Engineer: The target is the addiction module toxin RelE from the Microgenomates group: MYEIILSPLAVKRYKRIGTKEQPKADRKIESLSNNPFIGKALSGEYKGRFSLRAWPLRIIYTIDREAQTVTIITINYRGSVYKN

The starting design is an antibody Fv: VH: EVQLQESGPSLVKPSQTLSLTCSVTGDFITRAIWSWIRKFPGNKLEYMGYISGDGSVFYHPSLKSRISITRDTSKNQYYLQLNSVTTEDTATYYCARRRNGYWGQGTSVTVSS VL: DIVLTQSPATLSVTPGDSVSLSCRASQSVLKSLHWYQQKSHESPRLLIKYANQLDSGIPSRFSGSGSGTDFTLSINSVETEDFGMYFCQQTLTSLQTFGGGTKLEIK

The two are predicted to dock like this:
Amino acid sequence: MYEIILSPLAVKRYKRIGTKEQPKADRKIESLSNNPFIGKALSGEYKGRFSLRAWPLRIIYTIDREAQTVTIITINYRGSVYKN
Amino acid sequence: EVQLQESGPSLVKPSQTLSLTCSVTGDFITRAIWSWIRKFPGNKLEYMGYISGDGSVFYHPSLKSRISITRDTSKNQYYLQLNSVTTEDTATYYCARRRNGYWGQGTSVTVSS
Amino acid sequence: DIVLTQSPATLSVTPGDSVSLSCRASQSVLKSLHWYQQKSHESPRLLIKYANQLDSGIPSRFSGSGSGTDFTLSINSVETEDFGMYFCQQTLTSLQTFGGGTKLEIK
């Protein structure tokens, strides 16, 4: 099992998630503990990062296989959806 | 079995730099995340920061201007430097593997003239 | 920072009593909440990891429950060696945080 770590940015963004979306985000983040490779590997300037869908959210993370850790870099609303 | 041992001075003068060493056996420091934690008089615990297996670091925001965590992978050791100490930095300092259950014995550090 | 609030601050009991210690997080820590015992001049001793997993070698009278923001450490039939400090730790975020502790003392 992989240890899940939220970066400072991810913590900040998590606080801005609506109460409706938080349980879904939690379930998706917890699923990464069992299999961190369920997300899509990113390319280009974001190479080494992964994206996991939790509509309307997107979770960006990295994997350290040796330390068996997943670091959540940020959690964003997808597209032009905005939340205060 | 994983063992961690802190070493360094027990007394440091105000305005000086506190330097501690954590020696790790039973695991490679490149394969985990390694922490520094301190316990103040009065039993309050504070997480100071970590160094990861790839050498990246994280520091407590209140310490960021004066803390440094480094490592020497050939010696399997990692280090704490805390600059410009005051009496408020008097504490027992622990090194720990971030994944729970592995703490050093702790080293008591007093900051006093 | 995720603040962990432990209650009560002090718990006075007679050996044989059963007790529950509370830890509340200012935001969800999922199940990344751990319980430690620390006696004077000793390193912290891990009791419960990930909210409810008993660590190896810890007596079965200790148990943990909860997830998200509300967590409980239970000790069934307190023994004399159980008196001391108990604190919770969250490890979900890069900045780990600790509760202020509950002192378990003899009545």

How does it sit?

Analyst: Every structure and binding outcome here is computed, not measured. Binder residues are marked HC or LC for the heavy or light chain and numbered sequentially along each; unmarked residues are the target's.

HC Arg98 forms a salt bridge with Glu3 and rests on Ile5, while HC Ile33 meets Thr69, all on target strands. LC Leu92 and LC Ser94 make backbone hydrogen bonds with Leu6. On the helices, LC Thr93 contacts Val11 and LC Leu30 contacts Asp26.

Engineer: Take LC leucine 30 to isoleucine, in CDR-L1 against Asp26. Would this variant be predicted to bind better or worse than the parent sequence?

Analyst: About the same, so the parent stays. Isoleucine keeps Asp26 and adds Tyr14, Ile29 and Glu30. The patch seems to accept either isomer, without rewarding the wider contact.

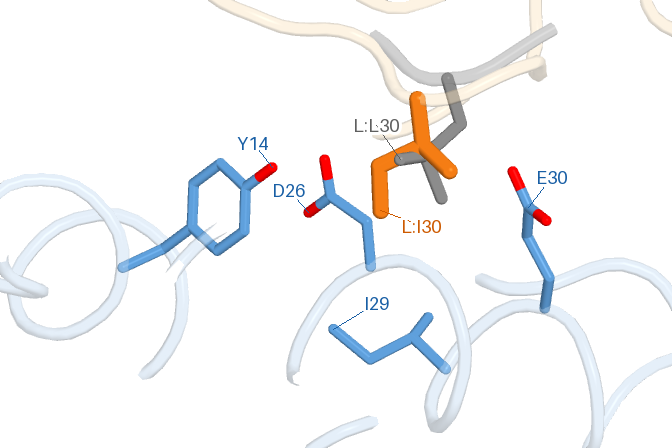
LC leucine 30 to isoleucine near Tyr14, Asp26, Ile29 and Glu30, with the old side chain gray, the new orange and target residues blue. The close-ups each come from a single predicted structure, whose polar contacts are dashed; some don't hold up in repeat predictions, and the text doesn't count them.

Engineer: LC Tyr50, in CDR-L2, grazes Glu3. Does LC tyrosine 50 to valine reduce predicted affinity?

Analyst: Yes, it seems to decrease. Valine makes no lasting target contact, the contacts with Thr69 and Val11 go, and so does LC Ser94's backbone bond. The ring may help seat the binder.

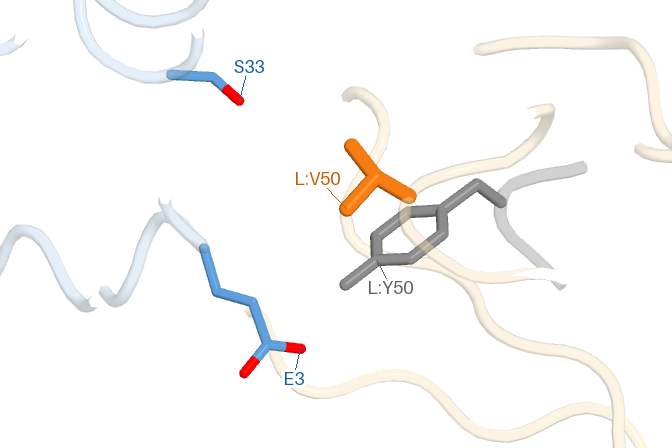
LC tyrosine 50 to valine, with Glu3 and Ser33.

Engineer: Now HC isoleucine 33 to phenylalanine, HC arginine 99 to isoleucine and LC serine 28 to glycine. The first touches Thr69, the second brushes Met1, Glu3, Ala67 and Gln68, and the third has no stable contact. Weaker or stronger in the prediction?

Analyst: Weaker. HC Phe33 spreads over Ile5, Ala67 and Thr69, HC Ile99 meets Glu3, and LC Gly28 skims Tyr14. Losing a positive charge near Glu3 could hurt, but no substitution is isolated.

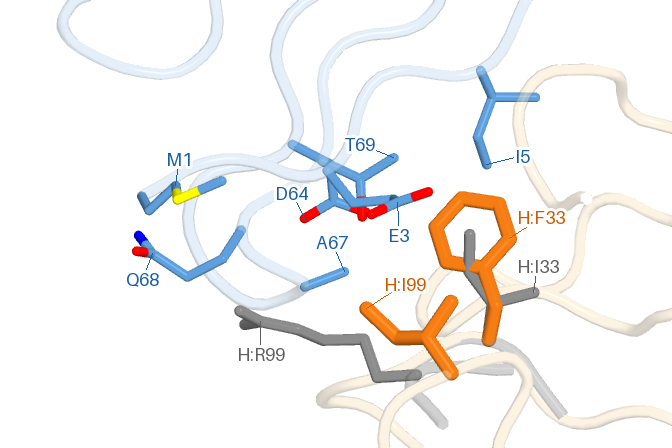
HC isoleucine 33 to phenylalanine and HC arginine 99 to isoleucine, near Glu3, Ile5, Ala67 and Thr69.

Engineer: HC arginine 31 to tryptophan and HC alanine 32 to phenylalanine, both lightly touching the loop around Ala67, come with LC glutamine 27 to aspartate, which brushes Val11 and Lys15. Is the modelled binding better or worse?

Analyst: Worse. Both rings reach Gln68, HC Phe32 bonds to Glu66 backbone to backbone, and LC Asp27 forms a salt bridge with Lys15. But the Ile5 and Val11 contacts and LC Ser94's backbone bond disappear. Gains at the rim may displace the center.

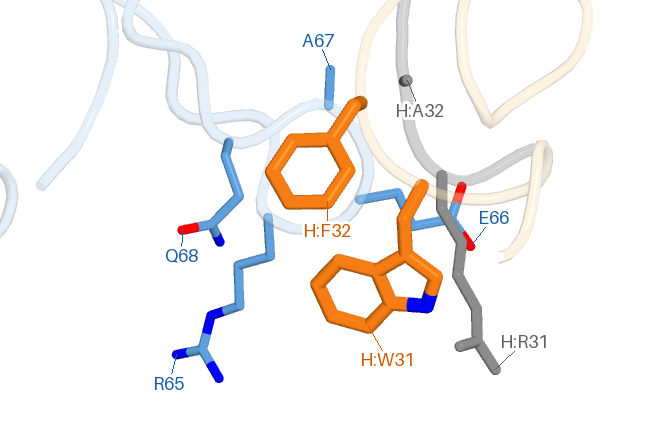
HC arginine 31 to tryptophan and HC alanine 32 to phenylalanine, beside Arg65, Glu66, Ala67 and Gln68.

Engineer: Do HC arginine 98 to asparagine, LC leucine 30 to proline and LC tyrosine 50 to methionine together reduce predicted affinity? The originals touch Glu3 and Ile5, Asp26, and the fringe of Glu3, respectively.

Analyst: Yes, sharply, and no reliable complex emerges. Asparagine cannot make the salt bridge and proline may distort CDR-L1, though their shares are unknown.

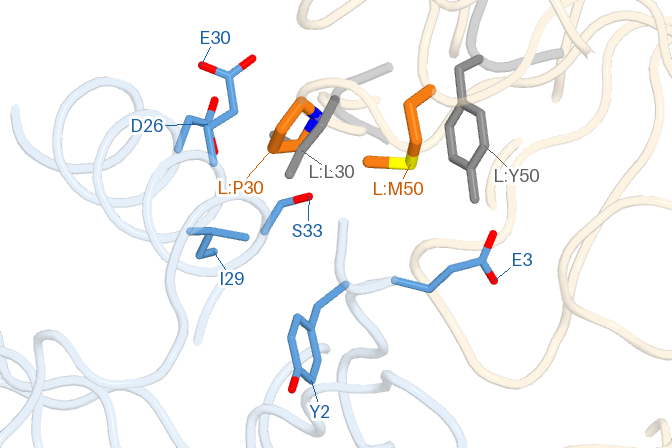
LC leucine 30 to proline and LC tyrosine 50 to methionine, near Glu3, Asp26, Ile29 and Glu30.

Engineer: LC Ser28 has no regular partner. Is binding expected to be weaker or stronger with LC serine 28 to tyrosine?

Analyst: Weaker. The tyrosine lies against Tyr14 and hydrogen-bonds to Asp26, but LC Ser94 loses its backbone bond to Leu6. Fitting the ring may pull CDR-L3 out of line.

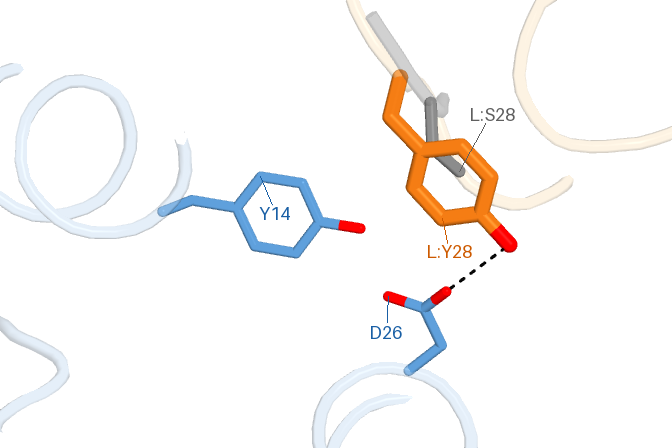
LC serine 28 to tyrosine, with Tyr14 and Asp26.

Engineer: Consider HC phenylalanine 58 to tyrosine, HC arginine 99 to leucine and LC serine 28 to asparagine. The phenylalanine grazes Pro8, the arginine skims Glu3 and its surroundings, and the serine is free. Better or worse than the parent, as modelled?

Analyst: Worse. LC Asn28 hydrogen-bonds to Tyr14 and Asp26, HC Tyr58 leaves Pro8, and HC Leu99 meets Glu3. An oily residue again replaces a cation beside an acid, a plausible but unisolated cause.

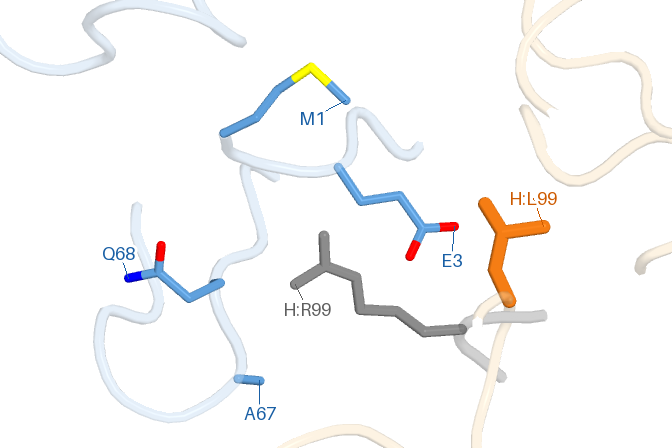
HC arginine 99 to leucine, with Met1, Glu3, Ala67 and Gln68.

Engineer: Back at the Asp26 contact, does LC leucine 30 to phenylalanine lower the computed affinity?

Analyst: Yes, it appears to. The ring covers Asp26, Ile29 and Glu30, while HC Ile33 loses Thr69. Since isoleucine is tolerated, the extra bulk may be shifting the binder.

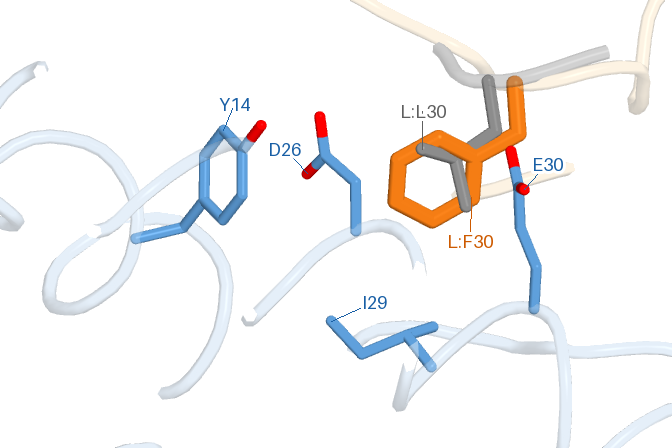
LC leucine 30 to phenylalanine, with Tyr14, Asp26, Ile29 and Glu30.

Engineer: What about HC alanine 32 to glycine, LC leucine 30 to valine and LC threonine 91 to proline? The alanine brushes Ala67, the leucine touches Asp26, and the threonine skims Glu3 and Ile4. Is predicted binding weaker or stronger?

Analyst: Much weaker. Those positions keep similar contacts, but LC Ser94's backbone bond goes. Proline might reshape CDR-L3, although the other substitutions could contribute.

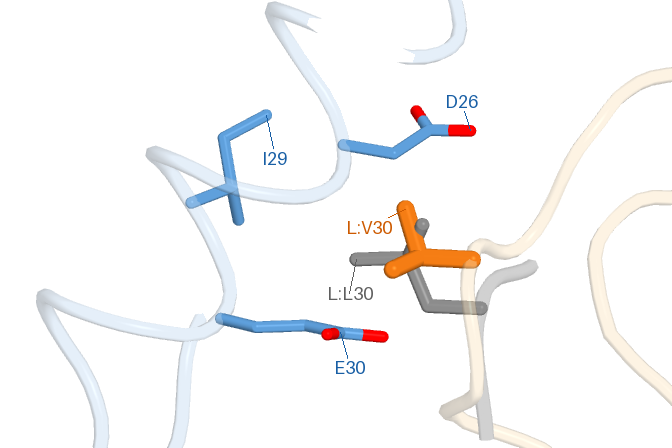
LC leucine 30 to valine, with Asp26, Ile29 and Glu30.

Engineer: HC Arg98, in CDR-H3, pairs with Glu3 and leans on Ile5. Would HC arginine 98 to phenylalanine be expected to bind better or worse?

Analyst: Worse. The ring touches Glu3 but cannot balance its charge, and the Ile5 contact is gone. HC Asp54 also ends up near the like-charged Asp64. The starting design remains the parent sequence.

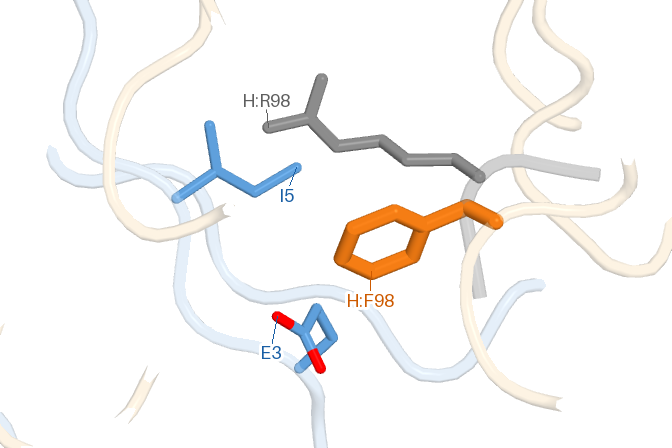
HC arginine 98 to phenylalanine, with Glu3 and Ile5.

Engineer: In CDR-H1, HC Ile33 sits against Thr69. Does HC isoleucine 33 to valine reduce predicted affinity?

Analyst: No, it seems to increase, and this variant becomes the parent. Valine touches Thr69 only lightly, while HC Thr30 gains a hydrogen bond to Glu66 and HC Arg31 settles against that residue. A shorter side chain probably lets the loop approach, even though HC Asp54 nears Asp64 here too.

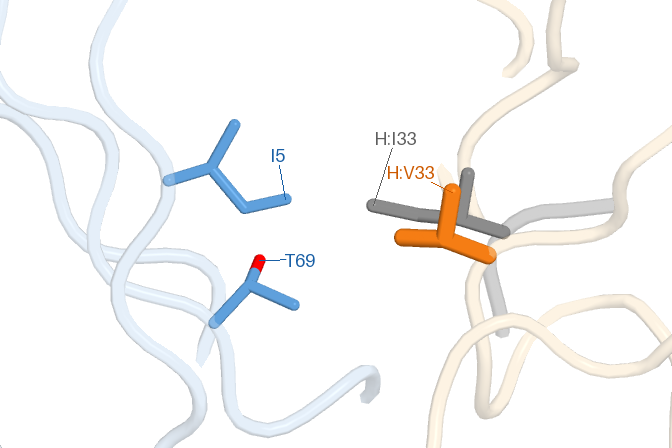
HC isoleucine 33 to valine, with Ile5 and Thr69.

Engineer: HC Arg99 now contacts Glu3 and hydrogen-bonds to the Ala67 backbone. With HC arginine 99 to lysine, is the prediction weaker or stronger?

Analyst: Neither, so arginine stays. Lysine bonds to the Met1 backbone instead, and LC Ser94's side chain loses a bond to Leu6. Positive charge here may matter more than the exact partner.

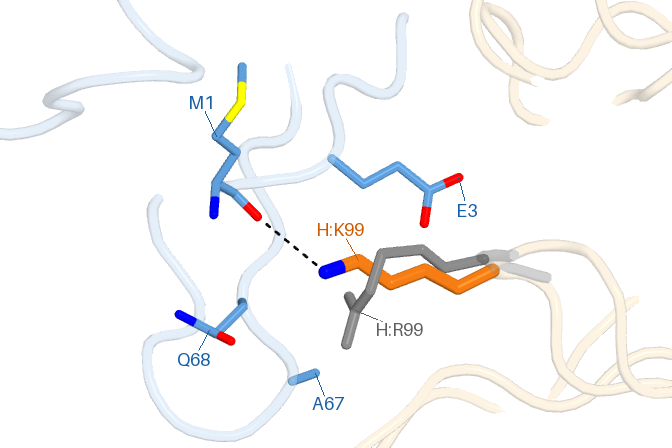
HC arginine 99 to lysine, with Met1, Glu3, Ala67 and Gln68.

Engineer: HC Arg98 still holds Glu3 and Ile5. Would HC arginine 98 to glutamine bind better or worse than the parent, by prediction?

Analyst: Far worse. Glutamine hydrogen-bonds to Glu3, but the salt bridge and Ile5 contact vanish, along with HC Arg99's bond to Ala67. A neutral hydrogen bond seems a poor replacement for arginine's charge and reach.

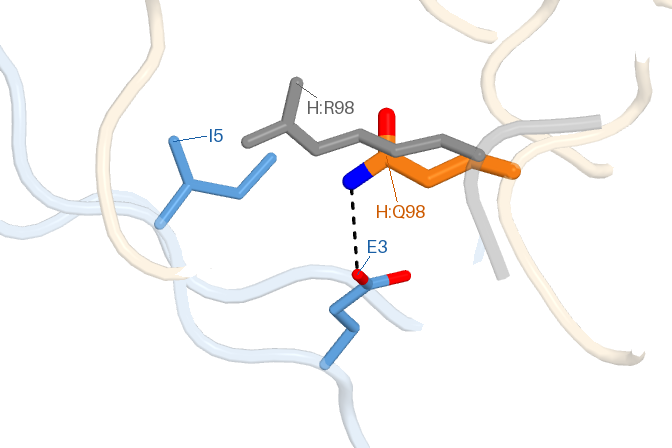
HC arginine 98 to glutamine, with Glu3 and Ile5.

Engineer: Take HC arginine 31 to serine, HC tryptophan 34 to arginine and LC serine 94 to alanine. The arginine touches Glu66, the tryptophan has no consistent target contact, and the serine bonds to Leu6 through both backbone and side chain. Does expected affinity fall?

Analyst: No, it seems to rise, and all three enter the parent sequence. LC Ala94 keeps the backbone bond, so the hydroxyl looks dispensable. HC Ser31 just brushes Glu66 and Ala67, HC Arg34 stays off the target, and HC Asp54 gains a backbone hydrogen bond with Asp64. Less bulk beside that loop may help, but no single substitution can take the credit.

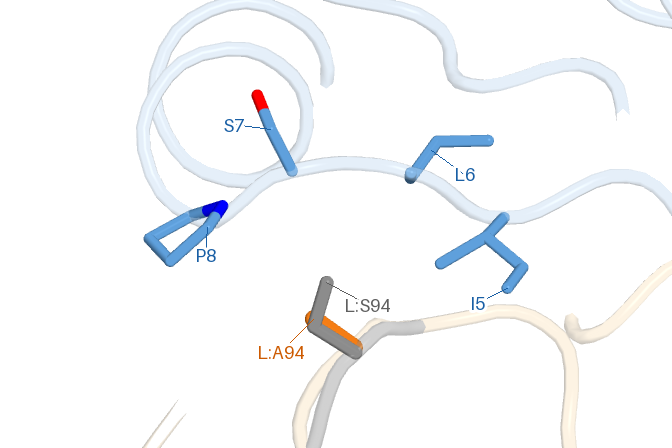
LC serine 94 to alanine, with Ile5, Leu6, Ser7 and Pro8.

Engineer: Now HC serine 31 to valine, HC glycine 53 to phenylalanine and LC leucine 30 to arginine. The serine skims Glu66 and Ala67, the glycine skims Asp64 and Ala67, and the leucine contacts Asp26 and Ile29. Weaker or stronger, as computed?

Analyst: Far weaker, so the parent stands. The variant finds no convincing placement, leaving the cause uncertain. A ring in place of glycine could crowd the target loop, and arginine may suit Ile29 poorly.

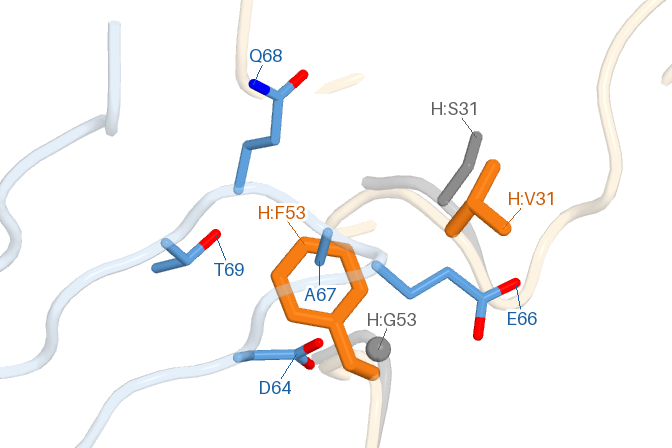
HC glycine 53 to phenylalanine and HC serine 31 to valine, laid onto the earlier design's pose near Asp64, Glu66, Ala67 and Thr69.

Engineer: Which design comes out best?

Analyst: The one with HC Ser31, HC Val33, HC Arg34 and LC Ala94. It is predicted to bind far better than the start, with a confidently modelled interface: VH: EVQLQESGPSLVKPSQTLSLTCSVTGDFITSAVRSWIRKFPGNKLEYMGYISGDGSVFYHPSLKSRISITRDTSKNQYYLQLNSVTTEDTATYYCARRRNGYWGQGTSVTVSS VL: DIVLTQSPATLSVTPGDSVSLSCRASQSVLKSLHWYQQKSHESPRLLIKYANQLDSGIPSRFSGSGSGTDFTLSINSVETEDFGMYFCQQTLTALQTFGGGTKLEIK

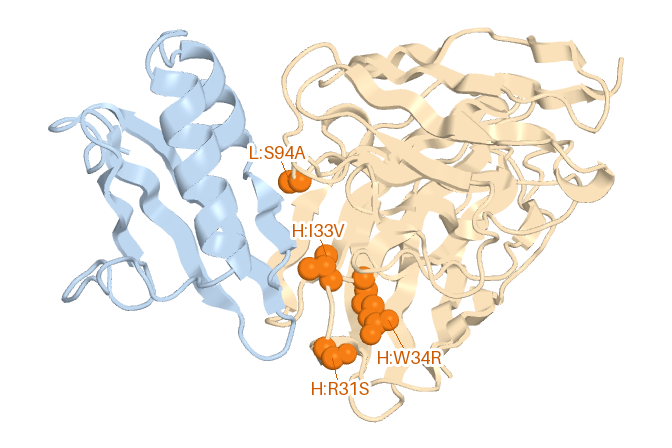
The whole final complex, with the target pale blue, the binder pale orange and side chains that differ from the start as orange spheres.

Engineer: So what does this target want?

Analyst: The predictions favor arginine at HC 98, pairing with Glu3 and covering Ile5, and arginine or lysine at HC 99. They favor preserving the backbone bonds from LC 92 and LC 94 to Leu6, where alanine suffices at LC 94. LC 30 suits leucine or isoleucine against Asp26 and Ile29, and LC 50 prefers tyrosine to valine. Valine at HC 33 suits Thr69 and seems to let HC Thr30 reach Glu66. HC Phe58 on Pro8, LC Thr93 on Val11 and LC Gln27 on Lys15 round out the interface.

They disfavor neutral replacements at HC 98, aromatic rings at LC 28 or LC 30 and, less certainly, prolines in the LC loops or added bulk beside Glu66 and Ala67. New contacts at the rim tend not to pay when they cost the backbone pairing with Leu6.